The binder covered a surface of helices and neighbouring loops on the EIIA 2 component of a phosphoenolpyruvate-dependent sugar phosphotransferase system from Bacillota. Leucines and methionines lay there among small residues and flanking arginines.

Target sequence: MNIINENLILLDMDLQTKDDIIACIADTLEENQRLSDKKQYLADVYEREQEVSTAMGSDIAIPHALSCGVQNTSLVFLRLLKPVQWDEDWVQMVFGIAVRKENSGNEHLKILSTLARKLMNTSFTEDLLHCKNRISCLKLLEENSIHTK

Starting minibinder, 93 residues: DEEEEEREQEEIEKLLRELDEIFDFPAPDEPPPDPIDEEEFEELEKEAMKRFPNNKIIKFFLKFLKILLAEKHRRAYLLYRILKEFMPTSKLQ

Predicted structure:
């Protein structure tokens, strides 16, 4: 099962706060049958956020959790219509990561590391910011080895 | 200064190549070898920001490393060691 598909890509969202963004990600995961327990996933995301904010600079945040509330490991890409304040930073692209706890911690780290490596490439992040539709956005993500295996 | 900008870019590309090697290797599922000295990490963070002021890639890397260290994953300790060797104070360690 792919960790991202067209239904997990949300473009030009008119959301106002960090909490709205995280809630939107959790709702999207639930609507696509990626969560067995949305409340547990949300709790685990906020627990991780309290340790270290996942606003990375460069207008990007990567809220994530390894959670027993996740049924299938998934990635949500959410691009905001306008930058939104996220703790001490402003973000416009958010990568919500849900990792199934029964999977090894290596899968969790592999997804984070692969994503982080690609997000350090400014050409890639500019392409995502200006991507016109969900199909071309998914193609960019797949071409850069962001996948389940 | 164009020469200084070229040197900075070359150093950052060298760091990125070393990171690619770490990211491509599977981390063993073993406990971390030693705890990270938080004061030492803060000093390295300050030195990196001093050497590369306003560099978005370095800020991103430092933030990613901080996230991984909070998760106490073995790969974070490997990345931390690369940061220590990448910074100009290696002979003061």
């Amino acid at each position: 099962m792919n960790i991202i598909n067209e239904n997990l890509i949300l473009l030009d969202m008119d959301l106002q706060t960090k909490d709205d963004i995280i809630a939107c990600i959790a709702d999207t995961l639930e609507e696509n049958q990626r969560l067995s327990d949305k409340k547990q996933y949300l709790a685990d995301v906020y627990e991780r956020e309290q340790e270290v904010s996942t606003a990375m600079g460069s207008d990007i945040a990567i809220p994530h959790a390894l959670s027993c509330g996740v049924q299938n490991t998934s990635l949500v890409f959410l691009r905001l219509l306008k930058p939104v304040q996220w703790d001490e930073d402003w973000v416009q692209m958010v990568f919500g990561i849900a990792v199934r706890k029964e999977n090894s911690g290596n899968e969790h780290l592999k997804i984070l590391s692969t994503l982080a490596r690609k997000l350090m490439n400014t050409s890639f992040t500019e392409d995502l910011l200006h991507c016109k539709n969900r199909i071309s956005c998914l193609k960019l993500l797949e071409e850069n080895s962001i996948h389940t295996k | 200064d164009e020469e200084e900008e070229e040197r900075e870019q070359e150093e950052i590309e060298k760091l990125l190549r070393e990171l690619d090697e770490i990211f491509d290797f599977p981390a063993p599922d073993e406990p971390p070898p030693d705890p990270i000295d938080e004061e030492e990490f803060e000093e390295l963070e300050k030195e990196a920001m001093k050497r590369f002021p306003n560099n978005k890639i370095i800020k991103f890397f430092l933030k990613f490393l901080k996230i991984l260290l909070a998760e106490k994953h073995r790969r974070a300790y490997l990345l931390y060691r690369i940061l220590k060797e990448f910074m100009p104070t290696s002979k003061l360690q």

All structures and outcomes were computed, and none was confirmed by experiment. Each design was made from the running best, and only improvements were carried forward.

## Design 1: A70V

Once A70V was made in the binder's third helix, it was predicted to grip the target more tightly than the starting design. Alanine had only grazed target E51 and V52, whereas valine rested against both, its extra methyl groups probably closing a gap. V70 was kept.

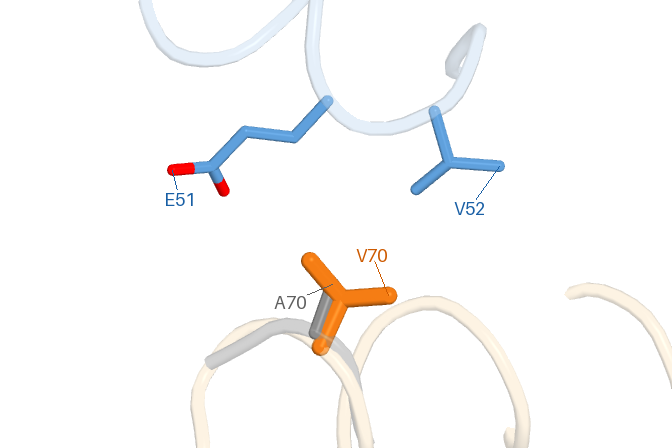
A70V beside target E51 and V52, with the old side chain gray, the new one orange and target residues blue. Each close-up shows one of several predicted models, with close polar atoms joined by dashes; the text follows the consensus of the predictions, so the two can differ.

## Design 2: F61E

Much weaker binding was computed for F61E, also in the third helix. Phenylalanine had lain against target M120, and with glutamate the binder could not be placed reliably. A charge was probably ill suited to this nonpolar contact.

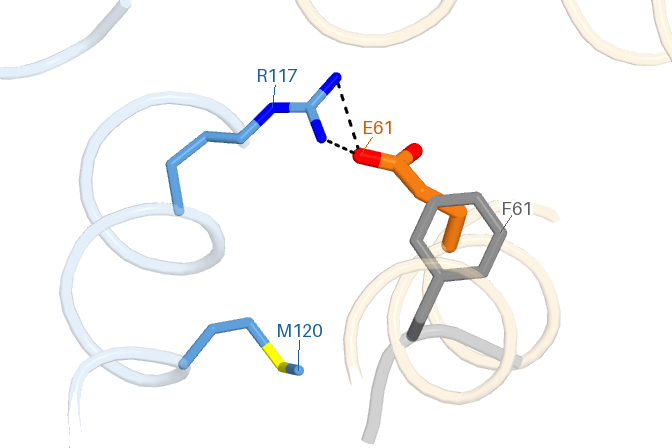
F61E with target R117 and M120.

## Design 3: K72S

K72S, in the loop after the third helix, gave what was predicted to be a worse binder. Serine touched target L109, where lysine had had no stable partner. Other contacts formed too, but binder F23 left target L109, binder I57 left target M120, and binder K63 lost its hydrogen bond to the target S53 backbone. These losses may have outweighed the gains.

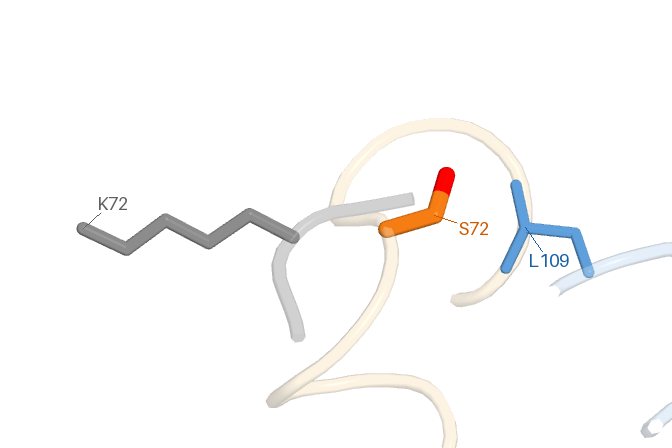
K72S with target L109.

## Design 4: I67F

In predicted binding, I67F was a long step backward from the running best. This third-helix isoleucine had nestled against target loop residues T54 and M56. Phenylalanine left no dependable bound arrangement, suggesting that the site lacked room for a ring.

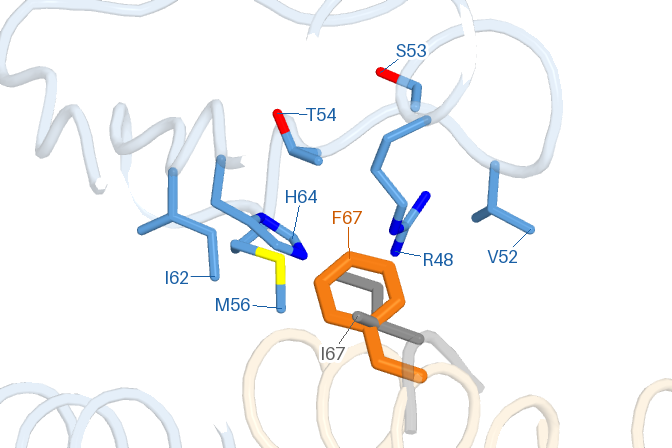
I67F among target residues including T54, M56 and H64.

## Design 5: L16M

With L16M in the first helix, the binder was expected to bind far worse. Leucine had contacted target M120, and with methionine the modelled complex became uncertain. Both side chains are hydrophobic, so leucine's branched shape may have mattered.

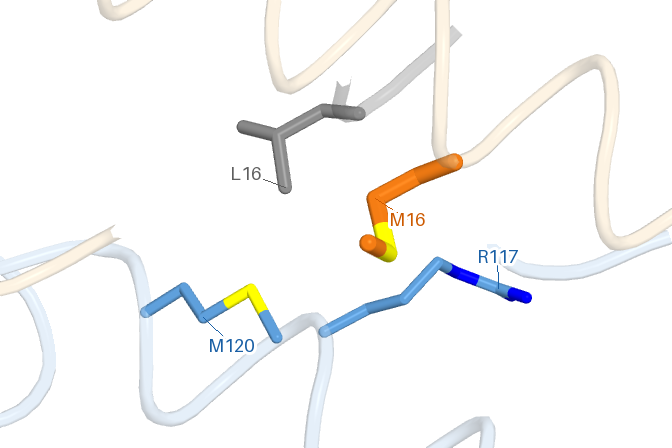
L16M with target R117 and M120.

## Design 6: L19Y

The predicted effect of L19Y, judged against the running best, was a large improvement. From the first helix, leucine had scarcely reached target R117 and M120. Tyrosine lay against target S113 and R117 and hydrogen-bonded to the S113 backbone, apparently supplying both a broad surface and a polar anchor. Binder L16 also met target R117, and binder F25 reached target N106 and L109. Y19 was kept.

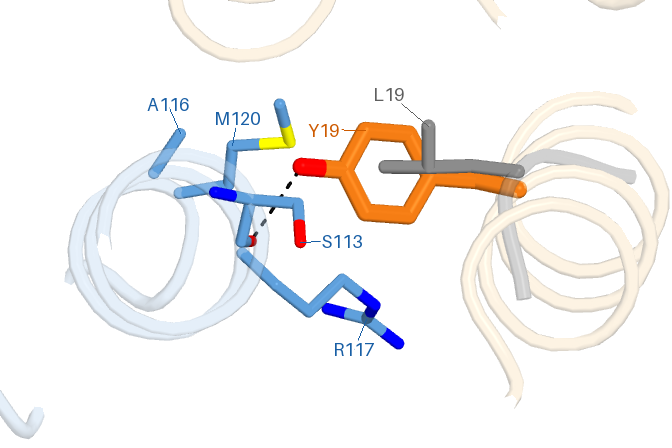
L19Y with target S113, A116, R117 and M120.

## Design 7: L16D and I67Y

Once L16D and I67Y were made together, the modelled grip was far looser than that of the running best. Leucine had touched target R117, and isoleucine target T54 and M56, but the new binder had no trustworthy placement. The charge, the ring or both could have been responsible.

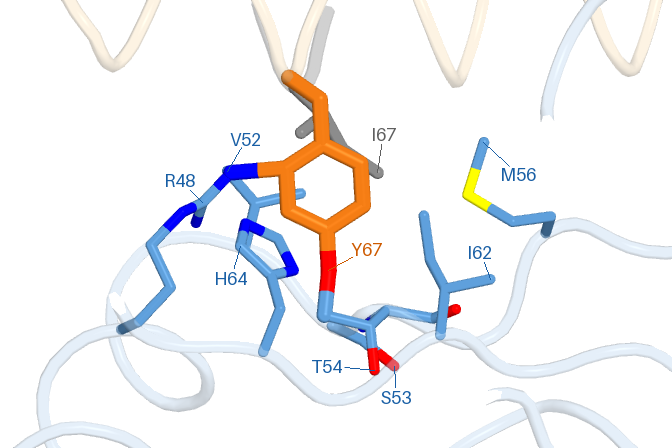
I67Y among target residues including T54, M56 and H64.

## Design 8: K66S

The computation for K66S, in the third helix, gave much weaker binding. Lysine had leaned on target V52, and with serine no reliable complex emerged. Lysine's long hydrocarbon stem may have provided packing that serine could not, although this contact alone hardly explained so large a loss.

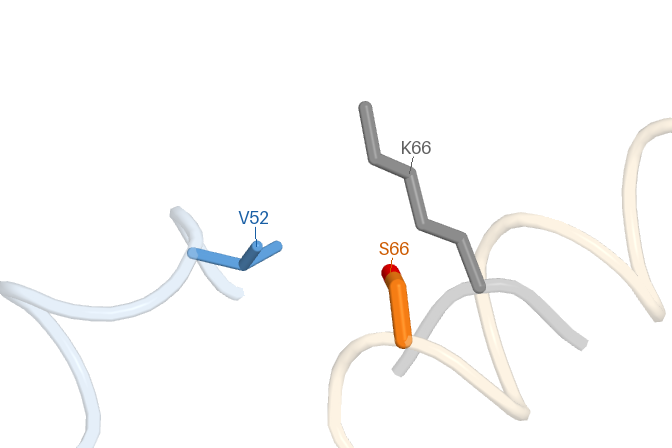
K66S with target V52.

## Design 9: F23T

F23T, in the first helix, was predicted to make a worse binder. Phenylalanine had covered target L109 and S113, while threonine, probably too short, held no lasting contact. Binder R75 gained a hydrogen bond to target S113, but binder Y19 and L68 lost their packing against target S113 and L109 respectively, and binder E71 lost its hydrogen bond to target H108.

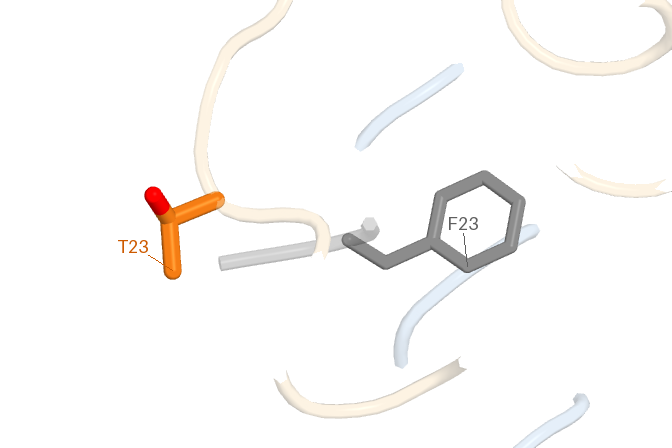
F23T, with the old binder laid onto the new pose and no target residue near enough to draw.

## Design 10: F64L

For computed binding, F64L was a severe setback. The ring had spanned target M56, L112, S113 and A116 from the third helix, whereas leucine reached only A116. Binder F25 also came away from the target. This broad patch seemed to need more surface than leucine offered.

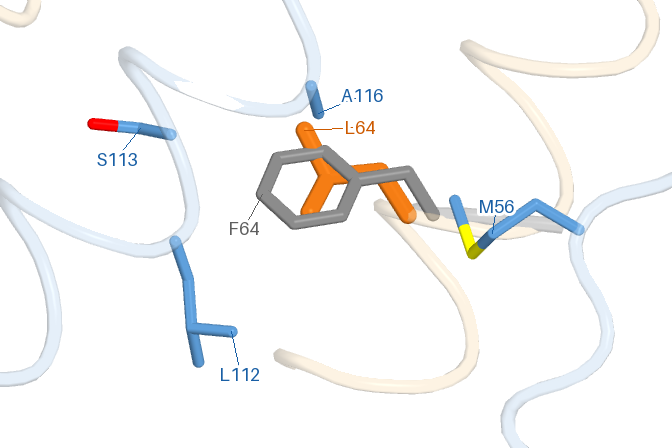
F64L with target M56, L112, S113 and A116.

## Design 11: I67V

With I67V in place, the binder was expected to bind about as well as the running best. Packing against target T54 and M56 gave way to glancing contacts with target V52, S53, M56 and H64. The site apparently tolerated a smaller branched side chain better than an aromatic one. I67 stayed.

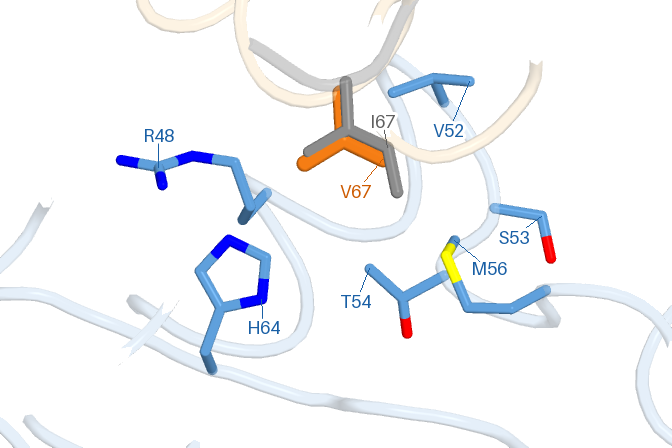
I67V among target residues including V52, T54 and M56.

## Design 12: K56Q and F60I

The joint effect of K56Q and F60I, both in the third helix, was an improvement in predicted binding. Lysine had merely brushed target S58. Glutamine settled against target S58 and T122 and hydrogen-bonded to target T125 and the L119 backbone, as suits an amide that can both donate and accept. Isoleucine preserved phenylalanine's contacts with target M56, A116, L119 and M120.

Elsewhere, binder Y19 gained packing against target M120 and binder K63 against target A55, while binder F64 left target M56. Neither replacement was tried alone, so neither could take the credit. Both were kept.

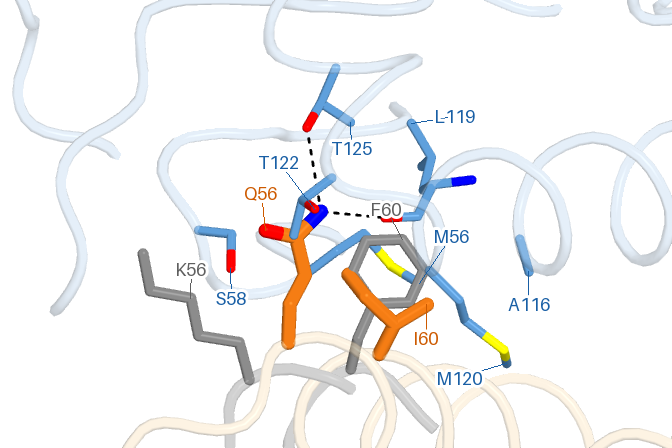
K56Q and F60I with target residues including S58, L119, M120, T122 and T125.

## Design 13: L16K

Once L16K was made, the binder was predicted to hold the target far more loosely. Lysine lost leucine's contact with target R117, and binder Q56 traded its hydrogen bonds to target L119 and T125 for one to S58. Repulsion from R117 may have contributed, but uncharged methionine had also fared badly, pointing to a need for leucine's particular fit.

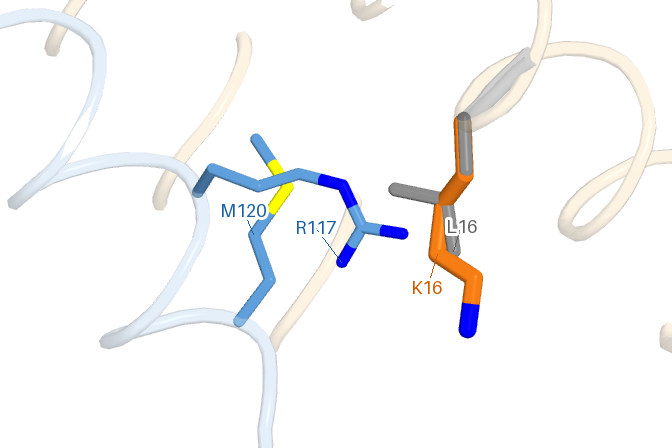
L16K with target R117 and M120.

## Design 14: I22L

Essentially unaltered binding was computed for I22L. Neither side chain engaged the target consistently from this first-helix position, and the replacement was not kept.

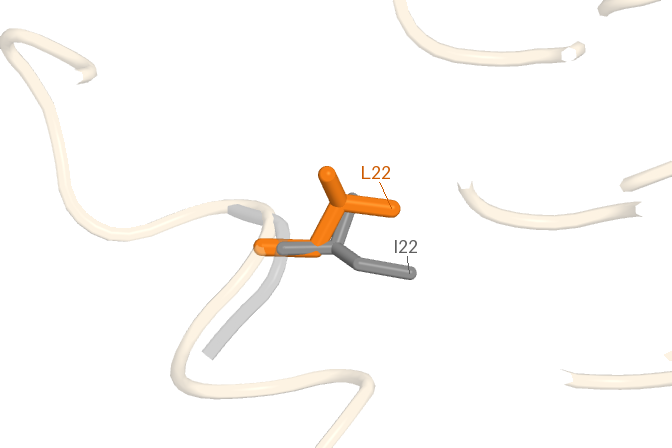
I22L, with no target residue near enough to draw.

## Design 15: E6R

E6R was predicted to be a neutral change. Neither residue, early in the first helix, made lasting contact with the target, which probably explained why reversing the charge mattered little. E6 stayed.

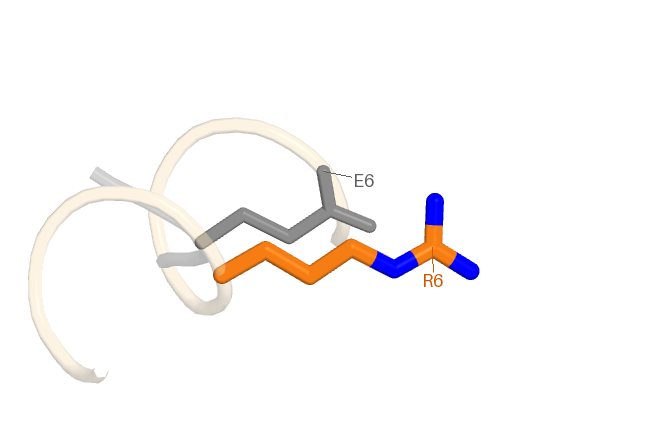
E6R, with no target residue within drawing range.

## Design 16: K63N

In modelled binding, K63N was neither a gain nor a loss. This third-helix lysine had hydrogen-bonded to the target backbone at S53 and A55. Asparagine bonded to the backbone of target M56 instead and still lay against that residue, so one hold on the loop may have substituted for another. K63 stayed.

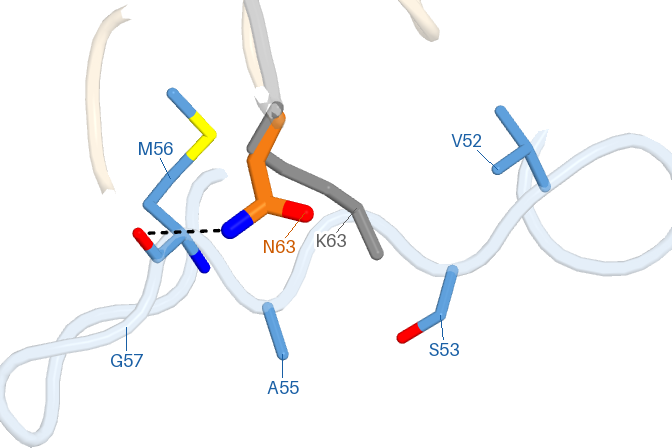
K63N with target residues including S53, A55 and M56.

## Design 17: R74P

With R74P at the start of the fourth helix, binding was expected to remain about the same. Neither residue had a stable target partner, and proline is often tolerated where a helix begins. The replacement was not kept.

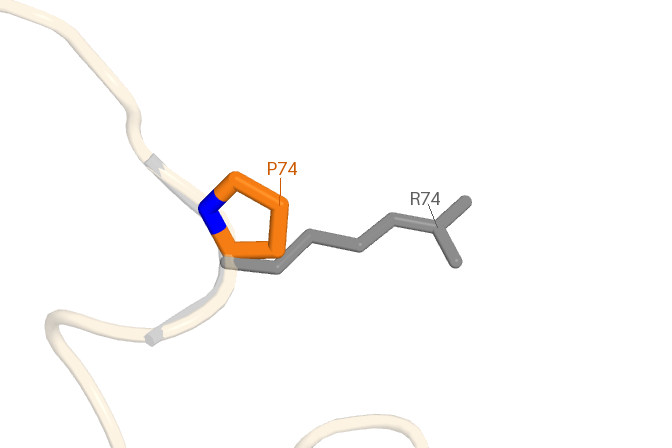
R74P, with no target residue close enough to show.

## The overall best and what the target favored

Design 12, carrying L19Y, K56Q, F60I and A70V, was the overall best and was predicted to bind far better than the starting design.

Final sequence: DEEEEEREQEEIEKLLREYDEIFDFPAPDEPPPDPIDEEEFEELEKEAMKRFPNNQIIKIFLKFLKILLVEKHRRAYLLYRILKEFMPTSKLQ

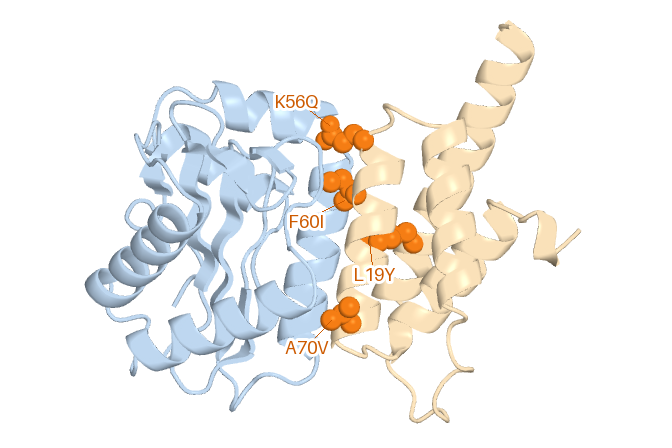
The final complex, with the target pale blue, the binder pale orange and side chains that differ from the start as orange spheres.

The predictions favored a closely fitted nonpolar face on the binder's third helix. It had an aromatic ring at position 64 over target L112 and A116, hydrophobic residues at 60 and 61 against target M120, isoleucine or valine at 67, and valine at 70 beside target V52. On the first helix, they favored leucine at 16, tyrosine at 19 reaching the target S113 backbone, and phenylalanine at 23 over target L109.

Polar binder residues completed the modelled interface. Q56, favored together with I60, bonded to target L119 and T125, lysine or asparagine at 63 held the target's loop backbone, and K66 lay against target V52. Binder D20 and E71 formed salt bridges with target R117 and R48 respectively, though neither was varied.

The predictions disfavored charge at binder positions 16 and 61, even methionine at 16, a ring at 67, smaller side chains at 23, 64 and 66, and serine at 72.